# Fitting a nanobody to the ribonuclease VapC

A protein surface that mixes hydrocarbon with polar groups poses a double problem: a binder must cover the nonpolar patches without depriving nearby polar atoms of partners. The site considered here, on the ribonuclease VapC from Actinomycetes, sets leucines and phenylalanines beside threonine, histidine and aspartate, largely on helices.

Target sequence: MIVVDTGPLVAAALSGDTNHNRCVELFTSLHLNAEQLIVPAFVVTEVCFLLEREGGPKLEAGFVRSLAVGDFVVAQADAAALDRIAELISKYADLPLGLVDASVVALAEQLGVQEIATLDRRHFSVVRPHHVNAFTLLP

Starting nanobody sequence: QVQLQESGGGLVQPGGSLRLSCAASGDTSKILVMGWYRQSPGKQRELVATILNFGMTNHVYSVKGRFTISRENAKNAWYLQMNSLKPEDTGVYYCHAKYGRRGESWGQGTQVTVSS

Residues are numbered sequentially along each chain, without an antibody numbering scheme. All structures were predicted, and every outcome was computed from their interfaces rather than measured.

Initially, the binder's CDR1 placed Leu32 against target Asp71 and Val33 against target His31. In CDR2, Thr50 and Leu52 met target Thr28, Asn53 met target Asp71, and Phe54 lay against target Leu9, Ala12, Ala13, Phe63, Ser66 and Phe72.

## Thr50 to Lys

Replacing binder Thr50 with Lys weakened predicted binding. Threonine had rested against target Thr28, whereas the variant could not be placed with confidence. A long, charged side chain may have suited this close contact poorly.

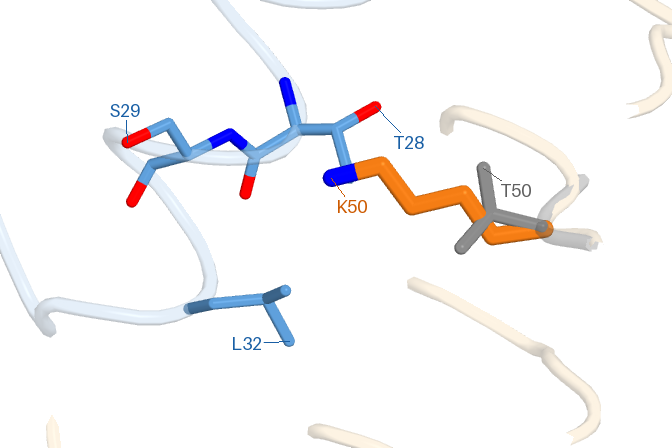
Thr50 to Lys, overlaid on the earlier pose near target Thr28, Ser29 and Leu32, with the old side chain gray, the new one orange and target residues blue. The close-ups each come from a single predicted structure, whose polar contacts are dashed; the text counts only contacts that most of the models share.

## Asn53 to Tyr

With Tyr in place of binder Asn53, the modelled interface deteriorated. The compact amide had packed against target Asp71, and no reliable pose emerged with the ring, which was perhaps too bulky there.

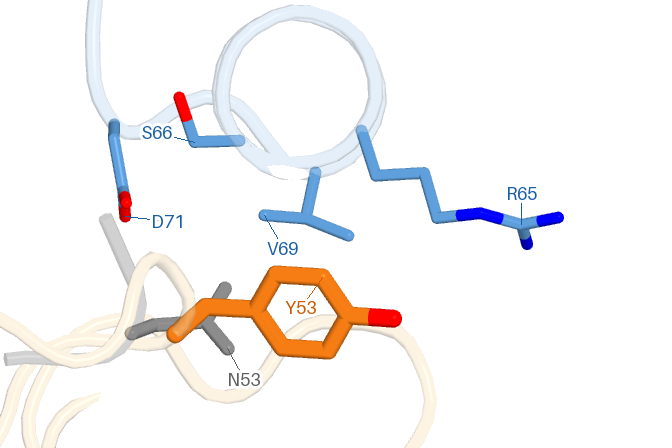
Asn53 to Tyr beside target Ser66, Val69 and Asp71.

## Leu32 to Val

Changing binder Leu32 to Val strengthened predicted binding. Valine kept the contact with target Asp71 and added one with target His31, while binder Arg101 in CDR3 gained contact with target Gln36. The shorter branched side chain may have let the loops settle more closely. This variant became the running best.

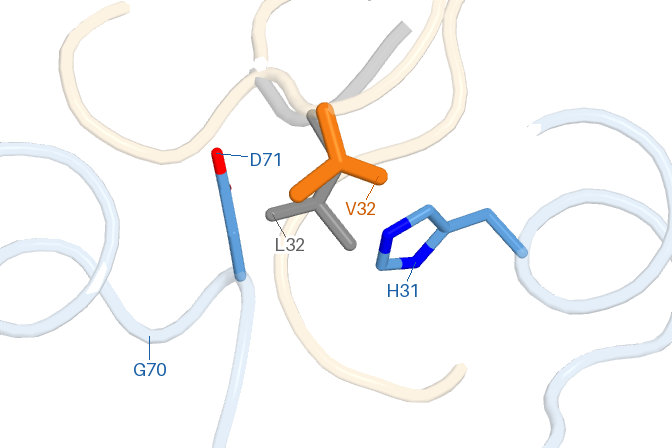
Leu32 to Val beside target His31, Gly70 and Asp71.

## Asn53 to Ala

Predicted binding was much weaker when binder Asn53 became Ala. In the running best, the asparagine formed a hydrogen bond to target Asp71, which a methyl side chain cannot do, and the variant's placement was uncertain. Together with the tyrosine result, this suggested a need for both modest size and a hydrogen-bond donor.

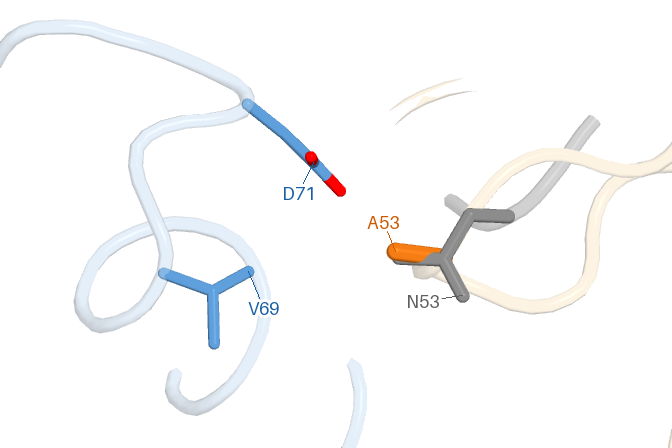
Asn53 to Ala beside target Val69 and Asp71.

## Phe54 to Val and Arg101 to Phe

Replacing binder Phe54 with Val and Arg101 with Phe made the modelled interface deteriorate sharply, leaving no dependable pose. The original ring had covered target Leu9, Ala12, Phe63 and Phe72, and the arginine had met target Gln36. Either replacement could have been responsible.

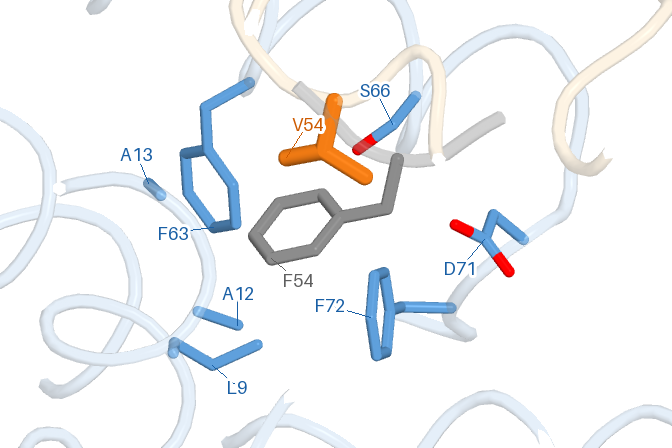
Phe54 to Val among target Leu9, Ala12, Phe63 and Phe72.

## Lys98 to Tyr

Binder Lys98 to Tyr, in CDR3, gave far weaker predicted binding. Lysine had lain against target Leu32, a contact that its flexible hydrocarbon stem can make while its charge stays hydrated. The variant had no trustworthy pose, possibly because a rigid ring could not follow the same path.

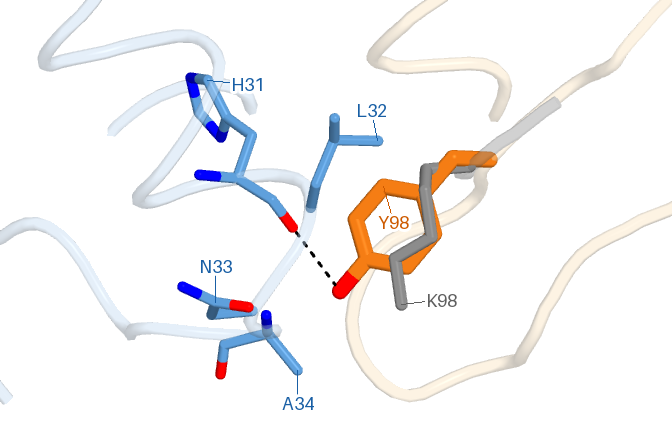
Lys98 to Tyr beside target His31, Leu32 and Ala34.

## Met56 to Tyr and Lys98 to Thr

The modelled interface deteriorated greatly with binder Met56 changed to Tyr and Lys98 to Thr. Methionine had touched target Gly62 and lysine target Leu32; afterward the binder's position was unresolved. Both replacements removed long, flexible side chains, but their effects could not be separated.

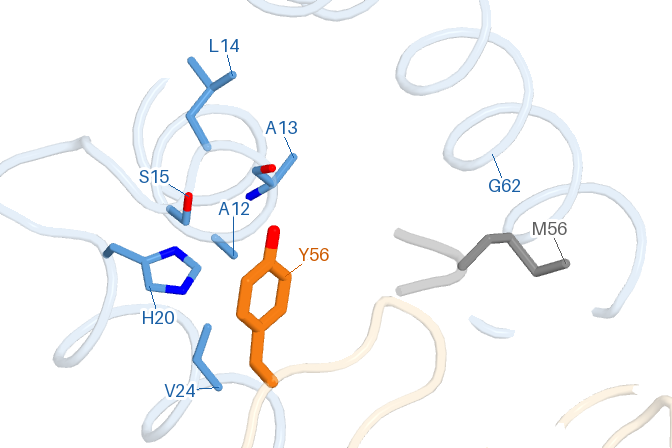
Met56 to Tyr, overlaid on the earlier pose near target Ala12, His20, Val24 and Gly62.

## Phe54 to Tyr and His96 to Val

Changing binder Phe54 to Tyr and His96 to Val weakened predicted binding severely, and no convincing pose remained. Tyrosine added a hydroxyl to a ring that had faced nonpolar target residues, including Leu9 and Phe63, where burying it could be costly. His96 had only grazed target Leu32, although its replacement might also have disturbed CDR3.

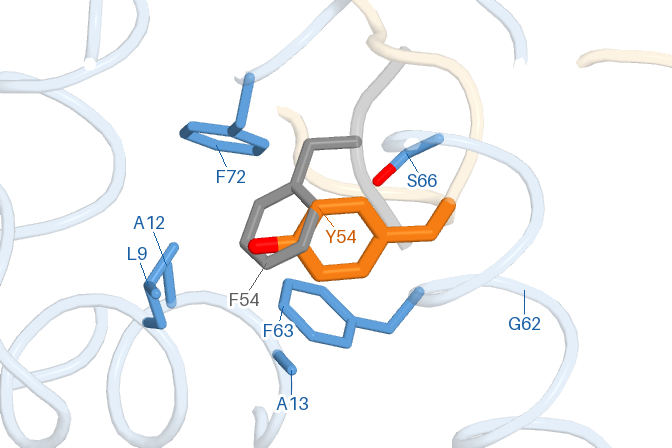
Phe54 to Tyr among target Leu9, Ala12, Phe63 and Phe72.

## Phe54 to Val

On its own, binder Phe54 to Val made predicted binding much weaker and the pose uncertain. This replacement was therefore sufficient for a large loss without any change at binder Arg101. Valine is hydrophobic but short, and probably lacked the reach to cover the patch around target Phe63.

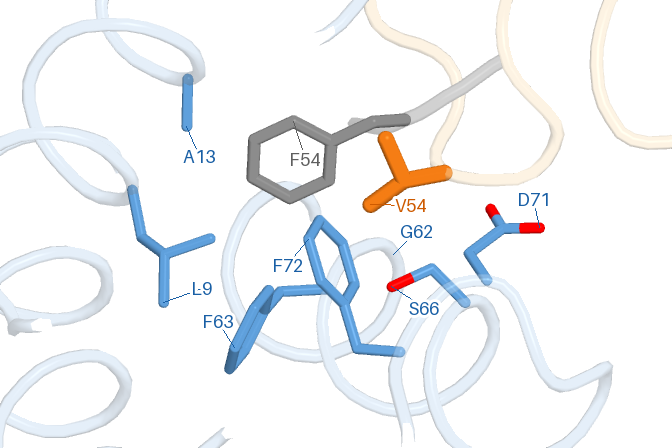
Phe54 to Val among target Leu9, Phe63, Ser66 and Phe72.

## Asn53 to His and Arg102 to Leu

When binder Asn53 became His and Arg102 became Leu, the modelled interface deteriorated markedly and yielded no reliable placement. Histidine can donate a hydrogen bond, but its ring may not have reproduced the amide's geometry at target Asp71. Arg102 had merely brushed target Ala34, making position 53 the likelier, though unproven, cause.

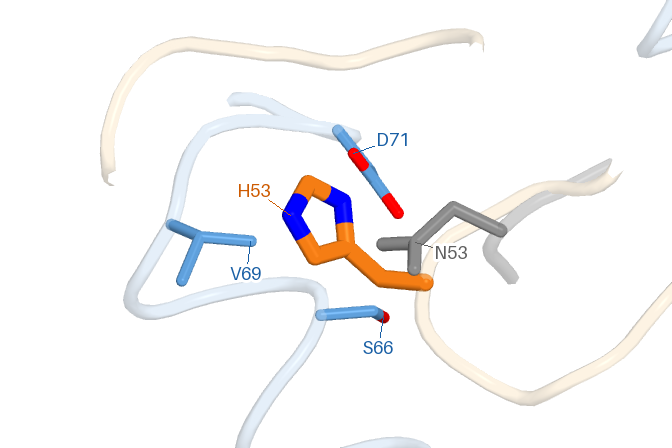
Asn53 to His beside target Ser66, Val69 and Asp71.

## Phe54 to Met and Met56 to Gln

Replacing binder Phe54 with Met and Met56 with Gln improved the modelled interface greatly. Met54 kept the ring's contact with target Phe63 but exchanged target Leu9, Ala12 and Phe72 for Leu59 and Gly62. Position 56 left target Gly62, and its new glutamine formed a hydrogen bond to the backbone of target Ala12 and packed against target Val24.

Elsewhere, binder Asn53 gained packing against target Asp71, binder Leu52 lost it against target Phe27, and binder Lys98 moved from target Leu32 to Ala34. A flexible hydrophobe and an amide appeared to share this surface well, although neither could be credited alone. Both were carried into the new running best.

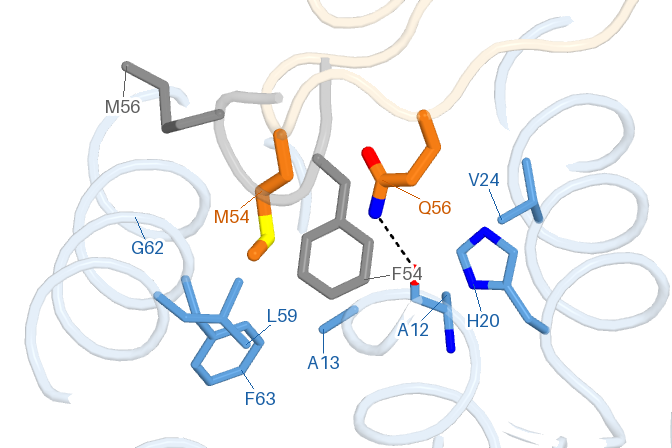
Phe54 to Met and Met56 to Gln among target Ala12, Val24, Leu59, Gly62 and Phe63.

## Arg102 to Tyr

Binder Arg102 to Tyr left predicted binding essentially unchanged. Neither side chain made a persistent contact with the target, consistent with a position outside the interface. Binder Lys98 regained contact with target Leu32, but the replacement was not kept.

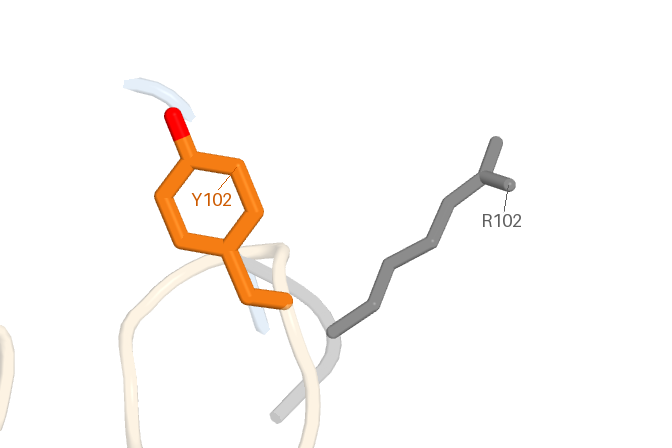
Arg102 to Tyr, with no target residue close enough to be drawn.

## Leu52 to Ile and Met54 to Glu

Far weaker predicted binding followed the replacement of binder Leu52 with Ile and Met54 with Glu, and the pose became indeterminate. Leucine had only skimmed target Val24, Phe27, Thr28 and His31, whereas methionine had packed on target Leu59, Gly62 and Phe63. Placing a carboxylate on that nonpolar surface was a plausible cause, though the altered branching at position 52 could have contributed.

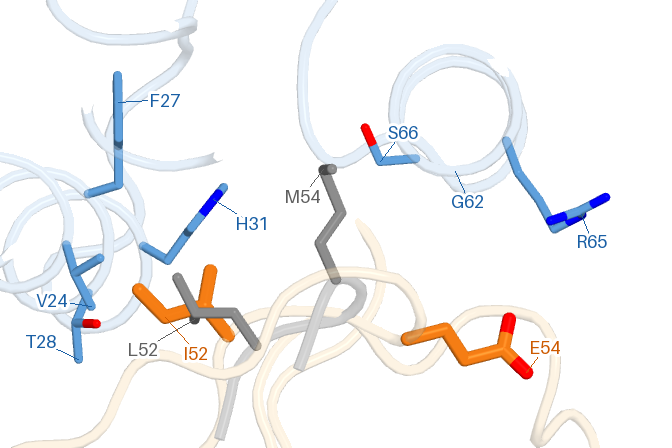
Met54 to Glu and Leu52 to Ile, overlaid on the earlier pose near target Phe27, Thr28, Gly62 and Ser66.

## Lys30 to Arg and Asn58 to Ser

The modelled interface improved with binder Lys30 changed to Arg in CDR1 and Asn58 to Ser in CDR2. Both positions stayed peripheral: lysine had grazed target Ala68 and Val69, arginine grazed only Val69, and serine, like asparagine, just reached target Glu25. These contacts did not explain the gain.

An indirect effect was possible, since binder Lys98 left target Ala34 to pack against target Leu32 and form a hydrogen bond to its backbone. The pair was kept in the running best.

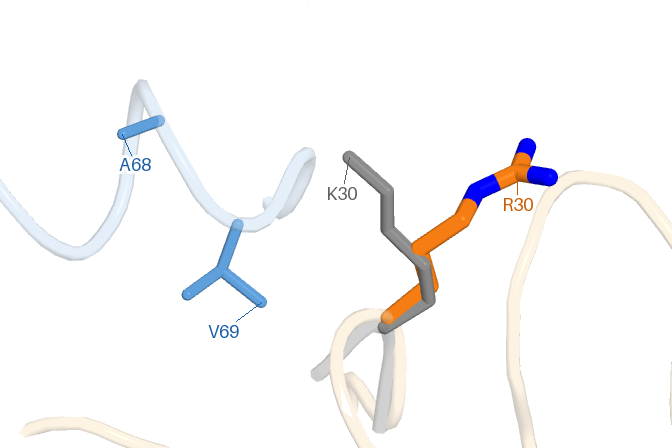
Lys30 to Arg beside target Ala68 and Val69.

## Arg101 to Trp

Predicted binding was weaker after binder Arg101 became Trp. The indole retained contact with target Gln36 and added target Ala34. However, binder Lys98 also gained contact with target Ala34 and lost its hydrogen bond to the backbone of target Leu32. The extra packing may not have repaid that loss.

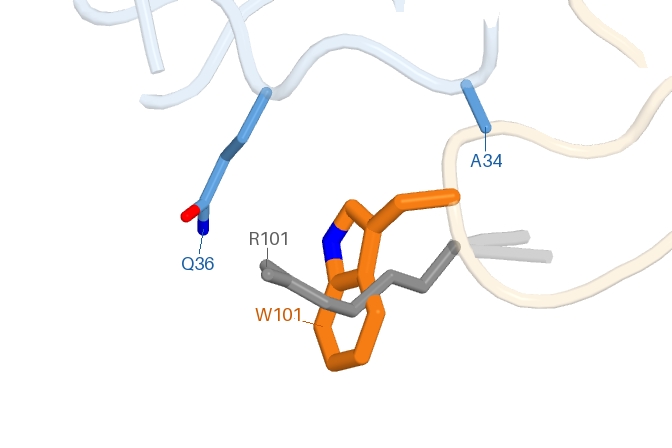
Arg101 to Trp beside target Ala34 and Gln36.

## Leu52 to Met and Thr57 to Leu

Changing binder Leu52 to Met and Thr57 to Leu caused a large deterioration of the modelled interface. Both positions had made only glancing contacts; now Met52 packed on target Val24, Phe27 and Thr28, and Leu57 on target Ala12, Ala13 and Val24.

The pose shifted, however. Binder Met54 traded target Leu59 and Gly62 for Ser66 and Phe72, and binder Gln56 lost its hydrogen bond to the backbone of target Ala12. The new hydrophobic contacts seemed to have displaced a better arrangement.

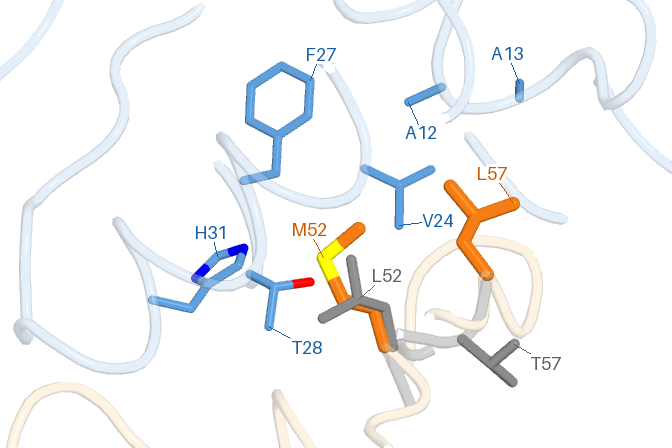
Leu52 to Met and Thr57 to Leu among target Ala12, Ala13, Val24, Phe27 and Thr28.

## The resulting design

The best design overall combined Lys30 to Arg, Leu32 to Val, Phe54 to Met, Met56 to Gln and Asn58 to Ser. Its interface was modelled with confidence, and its predicted binding was far stronger than that of the starting nanobody.

Final sequence: QVQLQESGGGLVQPGGSLRLSCAASGDTSRIVVMGWYRQSPGKQRELVATILNMGQTSHVYSVKGRFTISRENAKNAWYLQMNSLKPEDTGVYYCHAKYGRRGESWGQGTQVTVSS

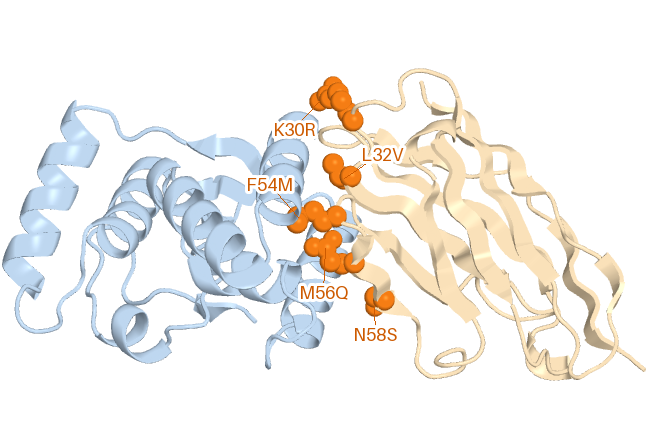
The whole final complex, with the target pale blue, the binder pale orange and side chains that differ from the start as orange spheres.

## What this target asks of a binder

The predictions favored a long, nonpolar side chain at binder position 54, with methionine covering target Leu59, Gly62 and Phe63. They paired it with well-placed hydrogen bonds: binder Asn53 to target Asp71, binder Gln56 to the backbone of target Ala12, and binder Lys98 to the backbone of target Leu32. Compact side chains completed the fit, with binder Val32 and Val33 at target His31 and binder Thr50 at target Thr28, while binder Arg101 met target Gln36.

The models disfavored lysine at binder position 50, alanine or tyrosine at 53, valine at 54, and large rings at 98 and 101. Evidence against a hydroxyl or a charge at 54, and against added bulk at 52 and 57, came only from paired replacements. Above all, the predictions favored preserving the hydrogen bonds to the target's backbone over adding hydrophobic contact at their expense.